Student: One tyrosine on the target's surface has binder side chains gathered all around it. What am I looking at?

The target sequence: MSSLPHADVQAFLDEAVESEPQGLTYTPPRISQMIRRALPPWGTIECVQVAHRPHRFEMRRSQHQFVLYRQGSVSDGEVSIDGLRLAGPRALDQFVDFIPAGALFEGWTGERARVGYVLVSVDEDQLAAVCPTYRVQTDLKPLISCHDAFLRGLLERLDQVVHGGKTDALYLETLVMLLMQEVRALQQLPEVVPVNTGEFGPVQRQRLTDYIEASLADEVRLADLSNIVNLSPYHFSRVFRRTFGMSPYQYLLLCRVNRAKHLITTTDRSLLDIALDTGFAGASQFSRAFRRIVGQAASQLRRP

The starting minibinder: MDLFEKTALQAYEQALEKNPNMDPLSDEDFEKLVKSVKDKVPDDLSEADKEMQSFDLAYDYLLENGYID

Structure prediction before any mutation:
Amino acid sequence: MSSLPHADVQAFLDEAVESEPQGLTYTPPRISQMIRRALPPWGTIECVQVAHRPHRFEMRRSQHQFVLYRQGSVSDGEVSIDGLRLAGPRALDQFVDFIPAGALFEGWTGERARVGYVLVSVDEDQLAAVCPTYRVQTDLKPLISCHDAFLRGLLERLDQVVHGGKTDALYLETLVMLLMQEVRALQQLPEVVPVNTGEFGPVQRQRLTDYIEASLADEVRLADLSNIVNLSPYHFSRVFRRTFGMSPYQYLLLCRVNRAKHLITTTDRSLLDIALDTGFAGASQFSRAFRRIVGQAASQLRRP
Amino acid sequence: MDLFEKTALQAYEQALEKNPNMDPLSDEDFEKLVKSVKDKVPDDLSEADKEMQSFDLAYDYLLENGYID
């Protein structure tokens, strides 16, 4: 028996780089590394590294897709799965996305940090063929930025087993059956956010991001945000951090800087006018926040 | 009471209310919380931004020092 549970991560990353997979497109092309392994007969696992440059992406496949984010954050961007949208900054490293078979997963990002993720594809018909107790699920809905520890743990374990080089078909089948059962169970739960333990649902997230985006130039207070979702400031802060992976103020700053960056690159307006129109109190706050978040001075974006 | 003390107190009292097993801070430990917030909030923010960042920092202090989960 050959086991490679300690296989060098670099050796795994040095496996053959394949062409862009069917049903996944980046515009412009941004995949810097793709390693694909079959999980026959029911699935595949793909380890993807994306060069951090502005891009749009689109994916539609006949299998269900799970996205396990390994690292990164998105300071600006939008994702949509069949019209269910989430825009604005988010930390990726605690979330899972689920894209039902046939659904359109699309979006864009301007973030410069390298993004890495694992994409697990599941063909339910093939799974049912080898697992007689498995029942094909109907009416599965997408999950965007799902923060469920069990679902994430199952995906992490699947990734670890595949990287170990030894395939136990029964173990892999068991993991994927639990993945599918957990997605079903999560969709039978109400969208209502439990006090002190939950995450905002997609509608609540959209209300919060829409409010922040519409109010950037005005004062935004913690109470204004918490009242949108009927929580105390303390509970709001807890749920917000779980949902977005950052504090409310950090999120607000990222949104302001993103708007300012857009105005800097698309208009001739002065940097001070842009700073004030995006909610900064003055040039010093703006310059400090912009350098910290973007990594360079706002004036450098205006170089000829 | 200044903005930083008010904000720290709000975060602390709500944390106590929502976490029945949390031990109350001594006066000394509360002063440390307030100082941590004051030291990290820049002077050049709007009052709304100071309030929001102060609450964030107070929350982070309680979390990072194990007073809340």
């Amino acid at each position: 028996m050959s086991s490679l549970p300690h296989a060098d991560v670099q050796a795994f990353l040095d496996e053959a780089v394949e062409s862009e997979p069917q049903g996944l497109t980046y515009t412009p092309p941004r995949i810097s590394q793709m390693i694909r392994r079959a999980l026959p007969p029911w699935g595949t696992i793909e380890c993807v590294q994306v060069a951090h440059r502005p891009h749009r992406f689109e994916m539609r496949r006949s299998q269900h897709q799970f996205v396990l984010y390994r690292q990164g954050s998105v300071s600006d961007g939008e994702v949509s799965i069949d019209g269910l949208r989430l825009a604005g900054p988010r930390a990726l490293d605690q979330f899972v996305d689920f894209i039902p078979a046939g659904a359109l997963f699309e979006g864009w990002t301007g973030e410069r940090a390298r993004v890495g993720y694992v994409l697990v594809s599941v063909d339910e018909d093939q799974l049912a063929a080898v697992c007689p107790t498995y029942r094909v699920q109907t009416d599965l809905k997408p999950l965007i930025s799902c923060h469920d520890a069990f679902l994430r743990g199952l995906l992490e374990r699947l990734d670890q087993v595949v990287h170990g080089g030894k395939t136990d078909a029964l173990y892999l089948e068991t993991l994927v059956m639990l993945l599918m059962q957990e997605v079903r169970a999560l969709q039978q739960l109400p969208e209502v956010v439990p006090v002190n333990t939950g995450e905002f649902g997609p509608v609540q997230r959209q209300r919060l991001t829409d409010y922040i985006e519409a109010s950037l130039a005005d004062e935004v207070r913690l109470a204004d945000l918490s009242n949108i979702v009927n929580l105390s400031p303390y509970h709001f802060s807890r749920v917000f951090r779980r949902t977005f992976g950052m504090s409310p103020y950090q999120y607000l700053l990222l949104c302001r800087v993103n708007r300012a960056k857009h105005l800097i690159t698309t208009t001739d307006r002065s940097l001070l006018d842009i700073a004030l129109d995006t909610g900064f109190a003055g040039a010093s706050q703006f310059s400090r926040a912009f350098r910290r978040i973007v990594g360079q001075a706002a004036s450098q974006l205006r170089r000829p | 009471m200044d903005l930083f003390e008010k904000t720290a107190l709000q975060a602390y009292e709500q944390a106590l209310e929502k976490n029945p097993n949390m031990d109350p801070l001594s006066d000394e430990d509360f002063e440390k919380l307030v100082k941590s917030v004051k030291d990290k909030v820049p002077d050049d923010l709007s009052e709304a931004d100071k309030e929001m960042q102060s609450f964030d920092l107070a929350y982070d202090y309680l979390l990072e020092n194990g007073y809340i989960d």

Tutor: That is Tyr234 of AdaA, a Pseudomonas transcriptional activator and DNA repair enzyme. The binder meets it with helices 1 and 3. Residues numbered up to 69 are the binder's, and higher ones are the target's. All structures and outcomes here are computed, not measured.

Student: Take the starting design as the template. Gln14 in helix 1 hydrogen-bonds to Tyr234's backbone, and Ala48 in helix 3 lies against Glu219 and Arg221. With Gln14Asn and Ala48Phe, would it be a poorer binder?

Tutor: Yes, a far poorer one is predicted. The shorter Asn14 loses the hydrogen bond, Phe48 finds no new partners, and Met52 loses touch with Arg221. Either edit could be responsible.

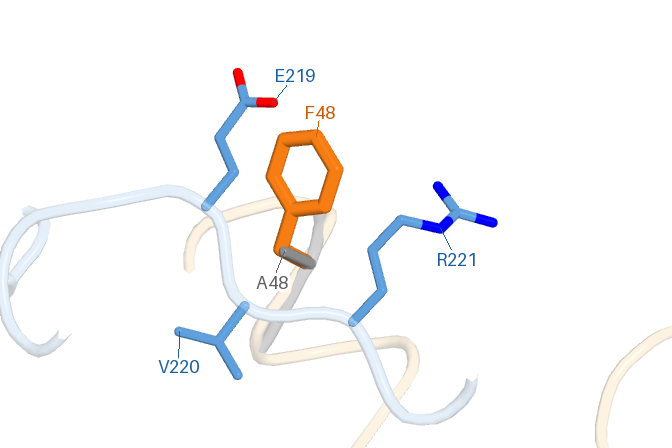
Ala48Phe beside Glu219 and Arg221, with the old side chain gray, the new one orange and target residues blue. These views use one predicted model apiece and draw its polar contacts as dashes; the text goes by what most predictions agree on, which may be fewer bonds.

Student: Lys18 in helix 1 rests on Tyr234, and Gln53 in helix 3 on Tyr249. Should I worry about Lys18Tyr with Gln53Leu?

Tutor: No, they should enhance binding, and this variant becomes the template. Tyr18 touches His235 as well as Tyr234, while Leu53 stays against Tyr249. Both plausibly offer better nonpolar surfaces to the target's rings, though their shares can't be separated.

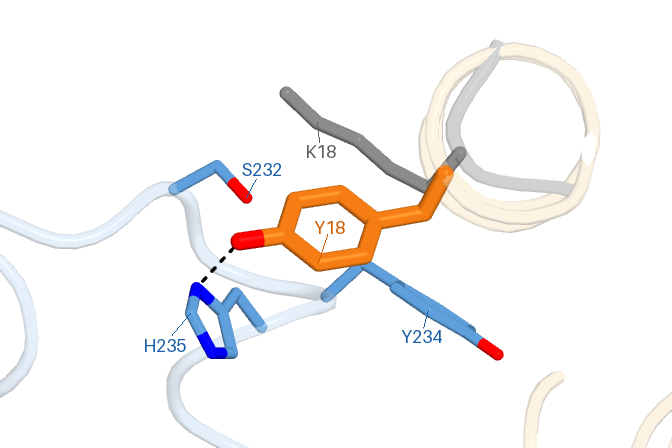
Lys18Tyr near Tyr234 and His235.

Student: Met52 in helix 3 sits among Val220, Arg221, Pro248, Tyr249 and Leu252, with Leu53 against Tyr249. How would you categorise Met52Trp with Leu53Val?

Tutor: Affinity-reducing, by prediction. Trp52 also reaches Leu222 and Leu225, and Val53 keeps Tyr249, but Asp56 loses its backbone hydrogen bond to Arg241. The bulky ring may shift the helix, or valine may suit a helix less well.

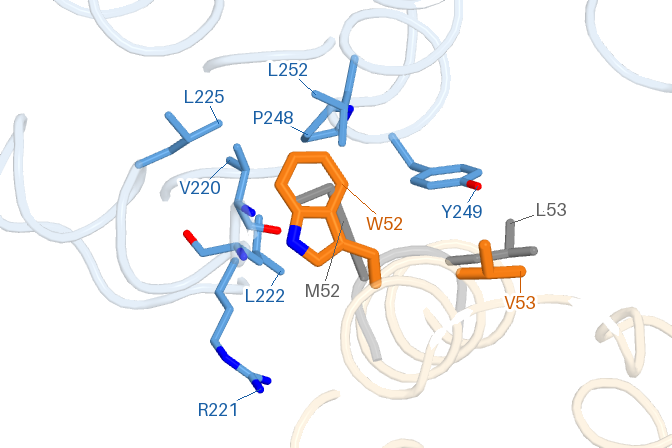
Met52Trp and Leu53Val, with Val220, Leu222, Pro248 and Tyr249.

Student: Also in helix 3, Asp49 touches Tyr249, forms a salt bridge with Arg256 and hydrogen-bonds to Gln285. Phe55 covers Leu222, Pro233 and Tyr234. Do Asp49Ser and Phe55Asp leave binding increased, decreased or unchanged?

Tutor: Greatly decreased, in the model. Ser49 only grazes Tyr249 and Arg256, and Asp55 retains just Leu222. A charge on that hydrophobic patch is probably costly, as may be serine's short reach.

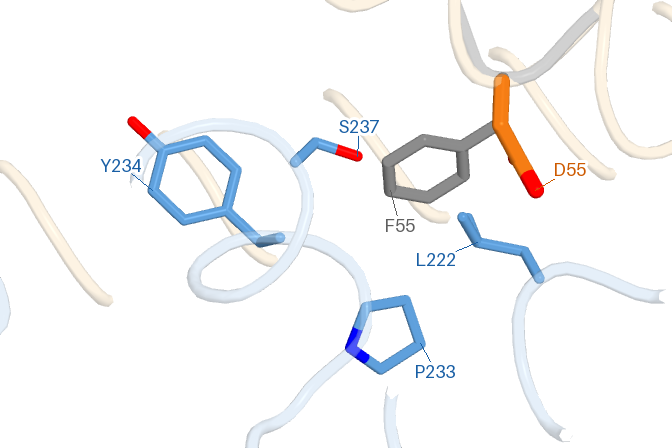
Phe55Asp by Leu222, Pro233 and Tyr234.

Student: Suppose Gln14Tyr and Met52Ile replace the hydrogen bond to Tyr234 and the methionine near Leu252. A poorer binder?

Tutor: Yes, much poorer, as predicted. Tyr14 spreads over Ser232, Pro233 and Tyr234 without that bond. Ile52 trades Leu252 for Leu222, and Glu51's salt bridge to Arg221 disappears. The added surface apparently can't replace the lost polar contacts.

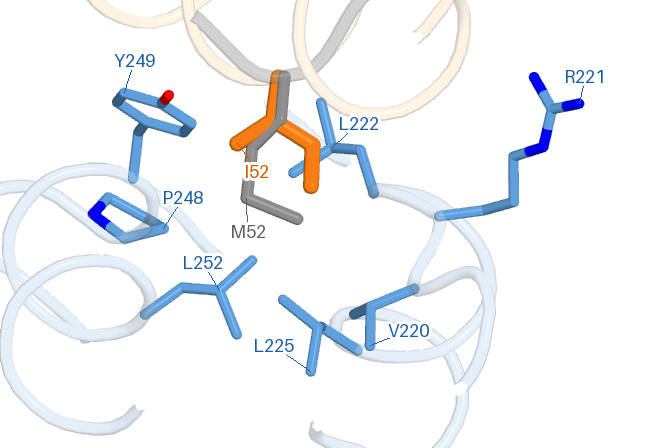
Met52Ile among Val220, Leu222, Pro248 and Leu252.

Student: Ala11 in helix 1 just brushes Tyr234, and the terminal Asp69 brushes Arg238. Might Ala11Gly with Asp69Pro wreck binding?

Tutor: Yes, binding is predicted to worsen sharply. Both contacts stay marginal, so they don't explain it. Glycine may loosen the helix, and proline removes a negative charge near an arginine.

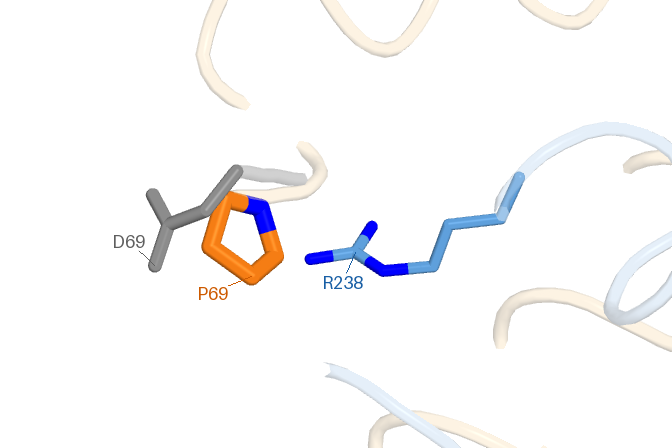
Asp69Pro next to Arg238.

Student: Gln10 in helix 1 hardly reaches Pro233. Asp56 in helix 3 hydrogen-bonds to Ser247, to Tyr249's backbone and, through its own backbone, to Arg241. Which category fits Gln10Tyr with Asp56Gln?

Tutor: Strongly affinity-reducing, computationally. Tyr10 settles against Pro233, and Gln56 bonds to Ser237 and Arg241, but the bonds to Ser247 and Tyr249 go. Short, charged aspartate probably fits that spot better, although the edit isn't isolated.

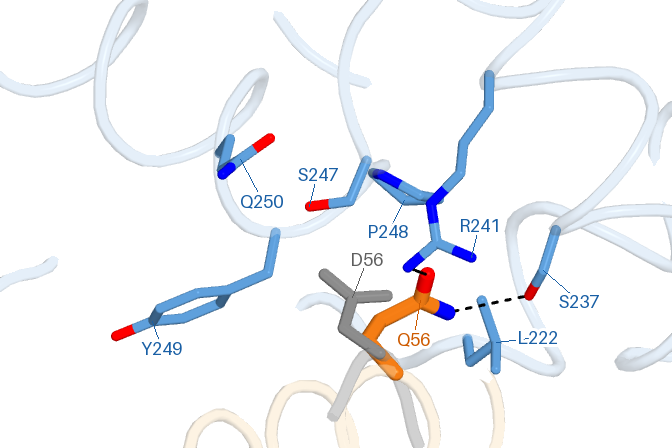
Asp56Gln with Ser237, Arg241, Ser247 and Tyr249.

Student: Back to Ala11 and its light touch on Tyr234. How would you classify binding with Ala11Lys alone?

Tutor: Predicted to be greatly decreased. Lys11 skims Leu222, Pro233, Tyr234 and Ser237. Meanwhile Gln14 loses its hydrogen bond, Ala15 leaves Tyr234 and Phe55 leaves Pro233. A long side chain here seems to push its neighbours off the target.

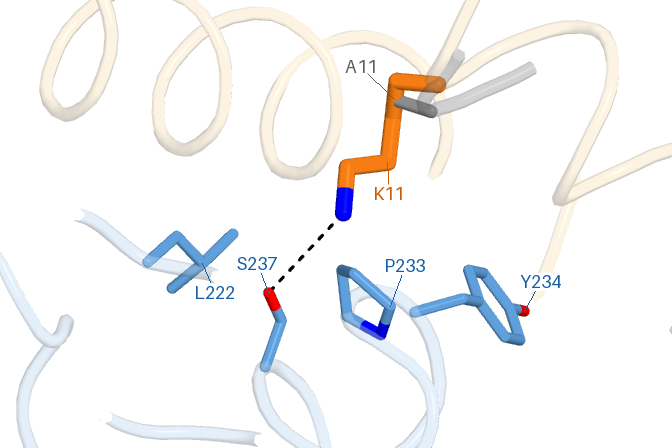
Ala11Lys near Pro233 and Tyr234.

Student: Suppose Asp49His replaces the aspartate that contacts Tyr249, Arg256 and Gln285. Would this binder become poorer?

Tutor: No, it is expected to be about as good, and the template stays. His49 lies against Tyr249 and Leu252 and hydrogen-bonds to Arg256, while Ser46 gains a bond to Glu219. These may offset the lost salt bridge, so negative charge looks optional here.

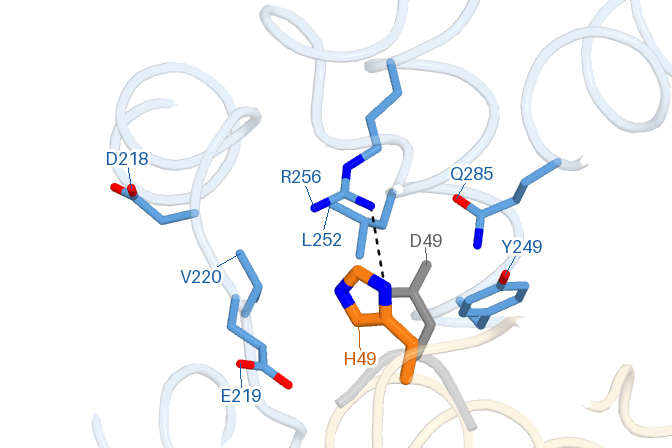
Asp49His with Tyr249, Leu252 and Arg256.

Student: Gln14 bonds to Tyr234, and Tyr59 in helix 3 spans Tyr234, Ser237, Arg238 and Arg241. Should Gln14Val with Tyr59Met worry me?

Tutor: Yes, weaker binding is predicted. Val14 touches Tyr234 but its side chain can't hydrogen-bond, and Met59 misses Arg241. A flat ring may lie better along those arginines, though either loss could matter.

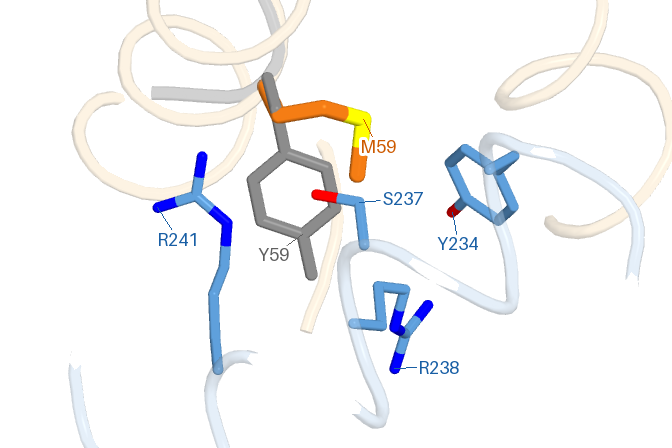
Tyr59Met beside Tyr234, Arg238 and Arg241.

Student: Glu51 in helix 3 forms a salt bridge with Arg221. How would you categorise Glu51Ala?

Tutor: Strongly affinity-reducing, by prediction. The model can't place this variant reliably, so its contacts are unknown. As the only edit, it suggests that the charge pair helps anchor the helix.

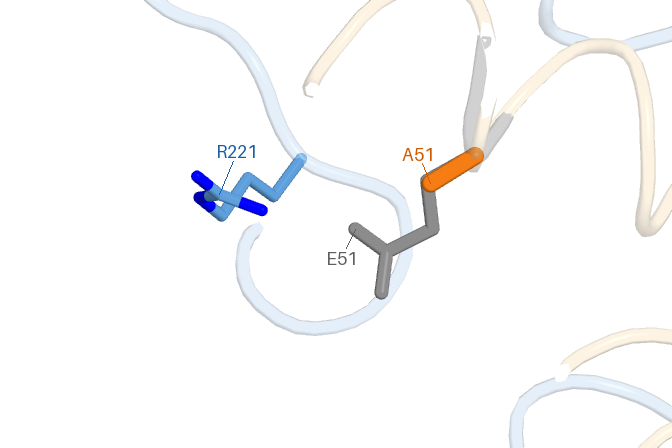
Glu51Ala laid onto the template's pose, near Arg221.

Student: Tyr18 lies against Tyr234 and His235, while Asn21, in a loop, has no lasting target contact. Classify binding with Tyr18Met and Asn21Asp.

Tutor: Decreased, in the prediction. Met18 keeps the same partners and Asp21 still has none, so the contacts leave this unexplained. An aromatic ring may suit those neighbours better, or the new charge may be unhelpful.

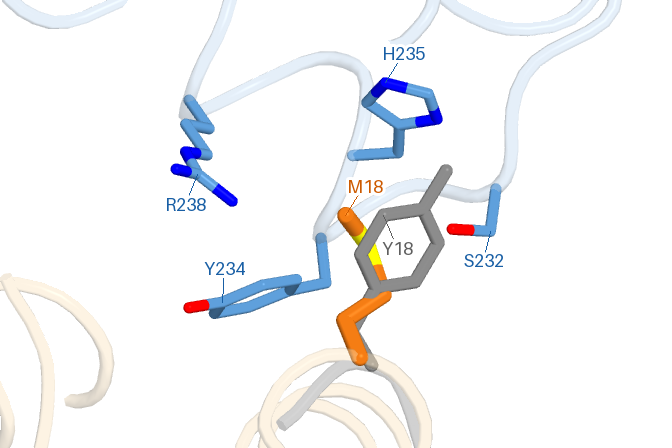
Tyr18Met by Tyr234 and His235.

Student: Suppose Asp56Pro replaces the aspartate bonded to Arg241, Ser247 and Tyr249. A poorer binder?

Tutor: Yes, far poorer in the model, with no trustworthy bound arrangement. Proline lacks the carboxylate and probably also distorts helix 3.

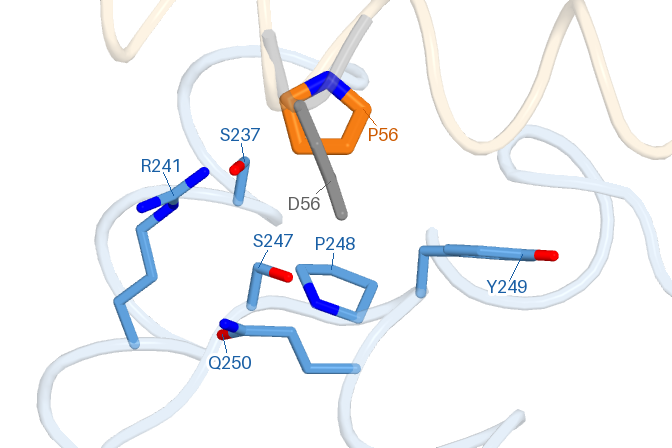
Asp56Pro laid onto the template's pose, near Arg241, Ser247 and Tyr249.

Student: Tyr18 contacts Tyr234 and His235, and Ala48 contacts Glu219 and Arg221. Could Tyr18Thr with Ala48Asp hurt binding?

Tutor: Yes, it is predicted to worsen greatly, and the binder's position is again uncertain. Threonine may be too short to cover the rings, and Asp48 might repel Glu219.

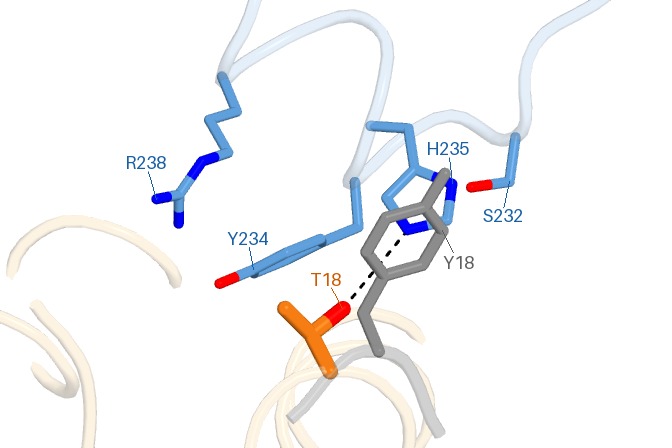
Tyr18Thr near Tyr234 and His235.

Student: Asp44, in the loop before helix 3, hydrogen-bonds to Ser284 and Gln285's backbone and forms a salt bridge with Arg288. Which category fits Asp44Tyr?

Tutor: Affinity-enhancing, by prediction, so it joins the template. Tyr44 lies against Gln285 and Arg288, although the polar bonds go and Pro42 leaves Arg288. A ring across those long side chains may be worth more than bonds that compete with water.

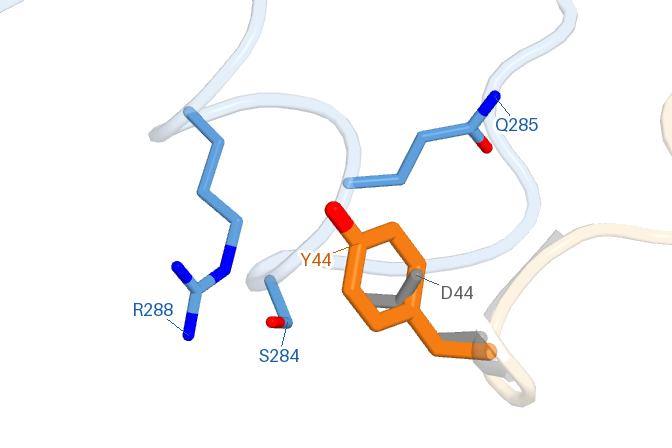
Asp44Tyr with Ser284, Gln285 and Arg288.

Student: Which design comes out best?

Tutor: The one carrying Lys18Tyr, Gln53Leu and Asp44Tyr. It is predicted to bind far better than the start, with a confidently modelled interface in which Tyr18 also hydrogen-bonds to His235 and Asn196's backbone.

Its sequence: MDLFEKTALQAYEQALEYNPNMDPLSDEDFEKLVKSVKDKVPDYLSEADKEMLSFDLAYDYLLENGYID

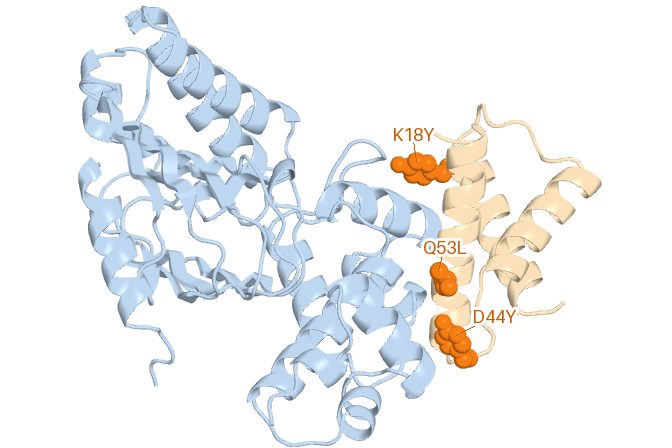
The final complex, with the target pale blue, the binder pale orange and the changed side chains as orange spheres.

Student: So what does this target want from a binder?

Tutor: Around Tyr234, the predictions favor a small alanine at 11, hydrogen-bonding glutamine at 14 and aromatic rings at 18, 55 and 59. Along helix 3, they favor alanine at 48, Glu51 facing Arg221, flexible Met52 in the hydrophobic pocket, Leu53 against Tyr249 and Asp56 by Ser247. Position 49 accepts aspartate or histidine, both reaching Arg256, and position 44 prefers tyrosine by Arg288. The evidence is clearest at 11, 44, 49, 51 and 56, where edits came singly.

They argue against a long side chain at 11, stripping the acid from 51, proline at 56 and, less certainly, charge at 55. Above all, avoid gaining contacts at one position by displacing its neighbours.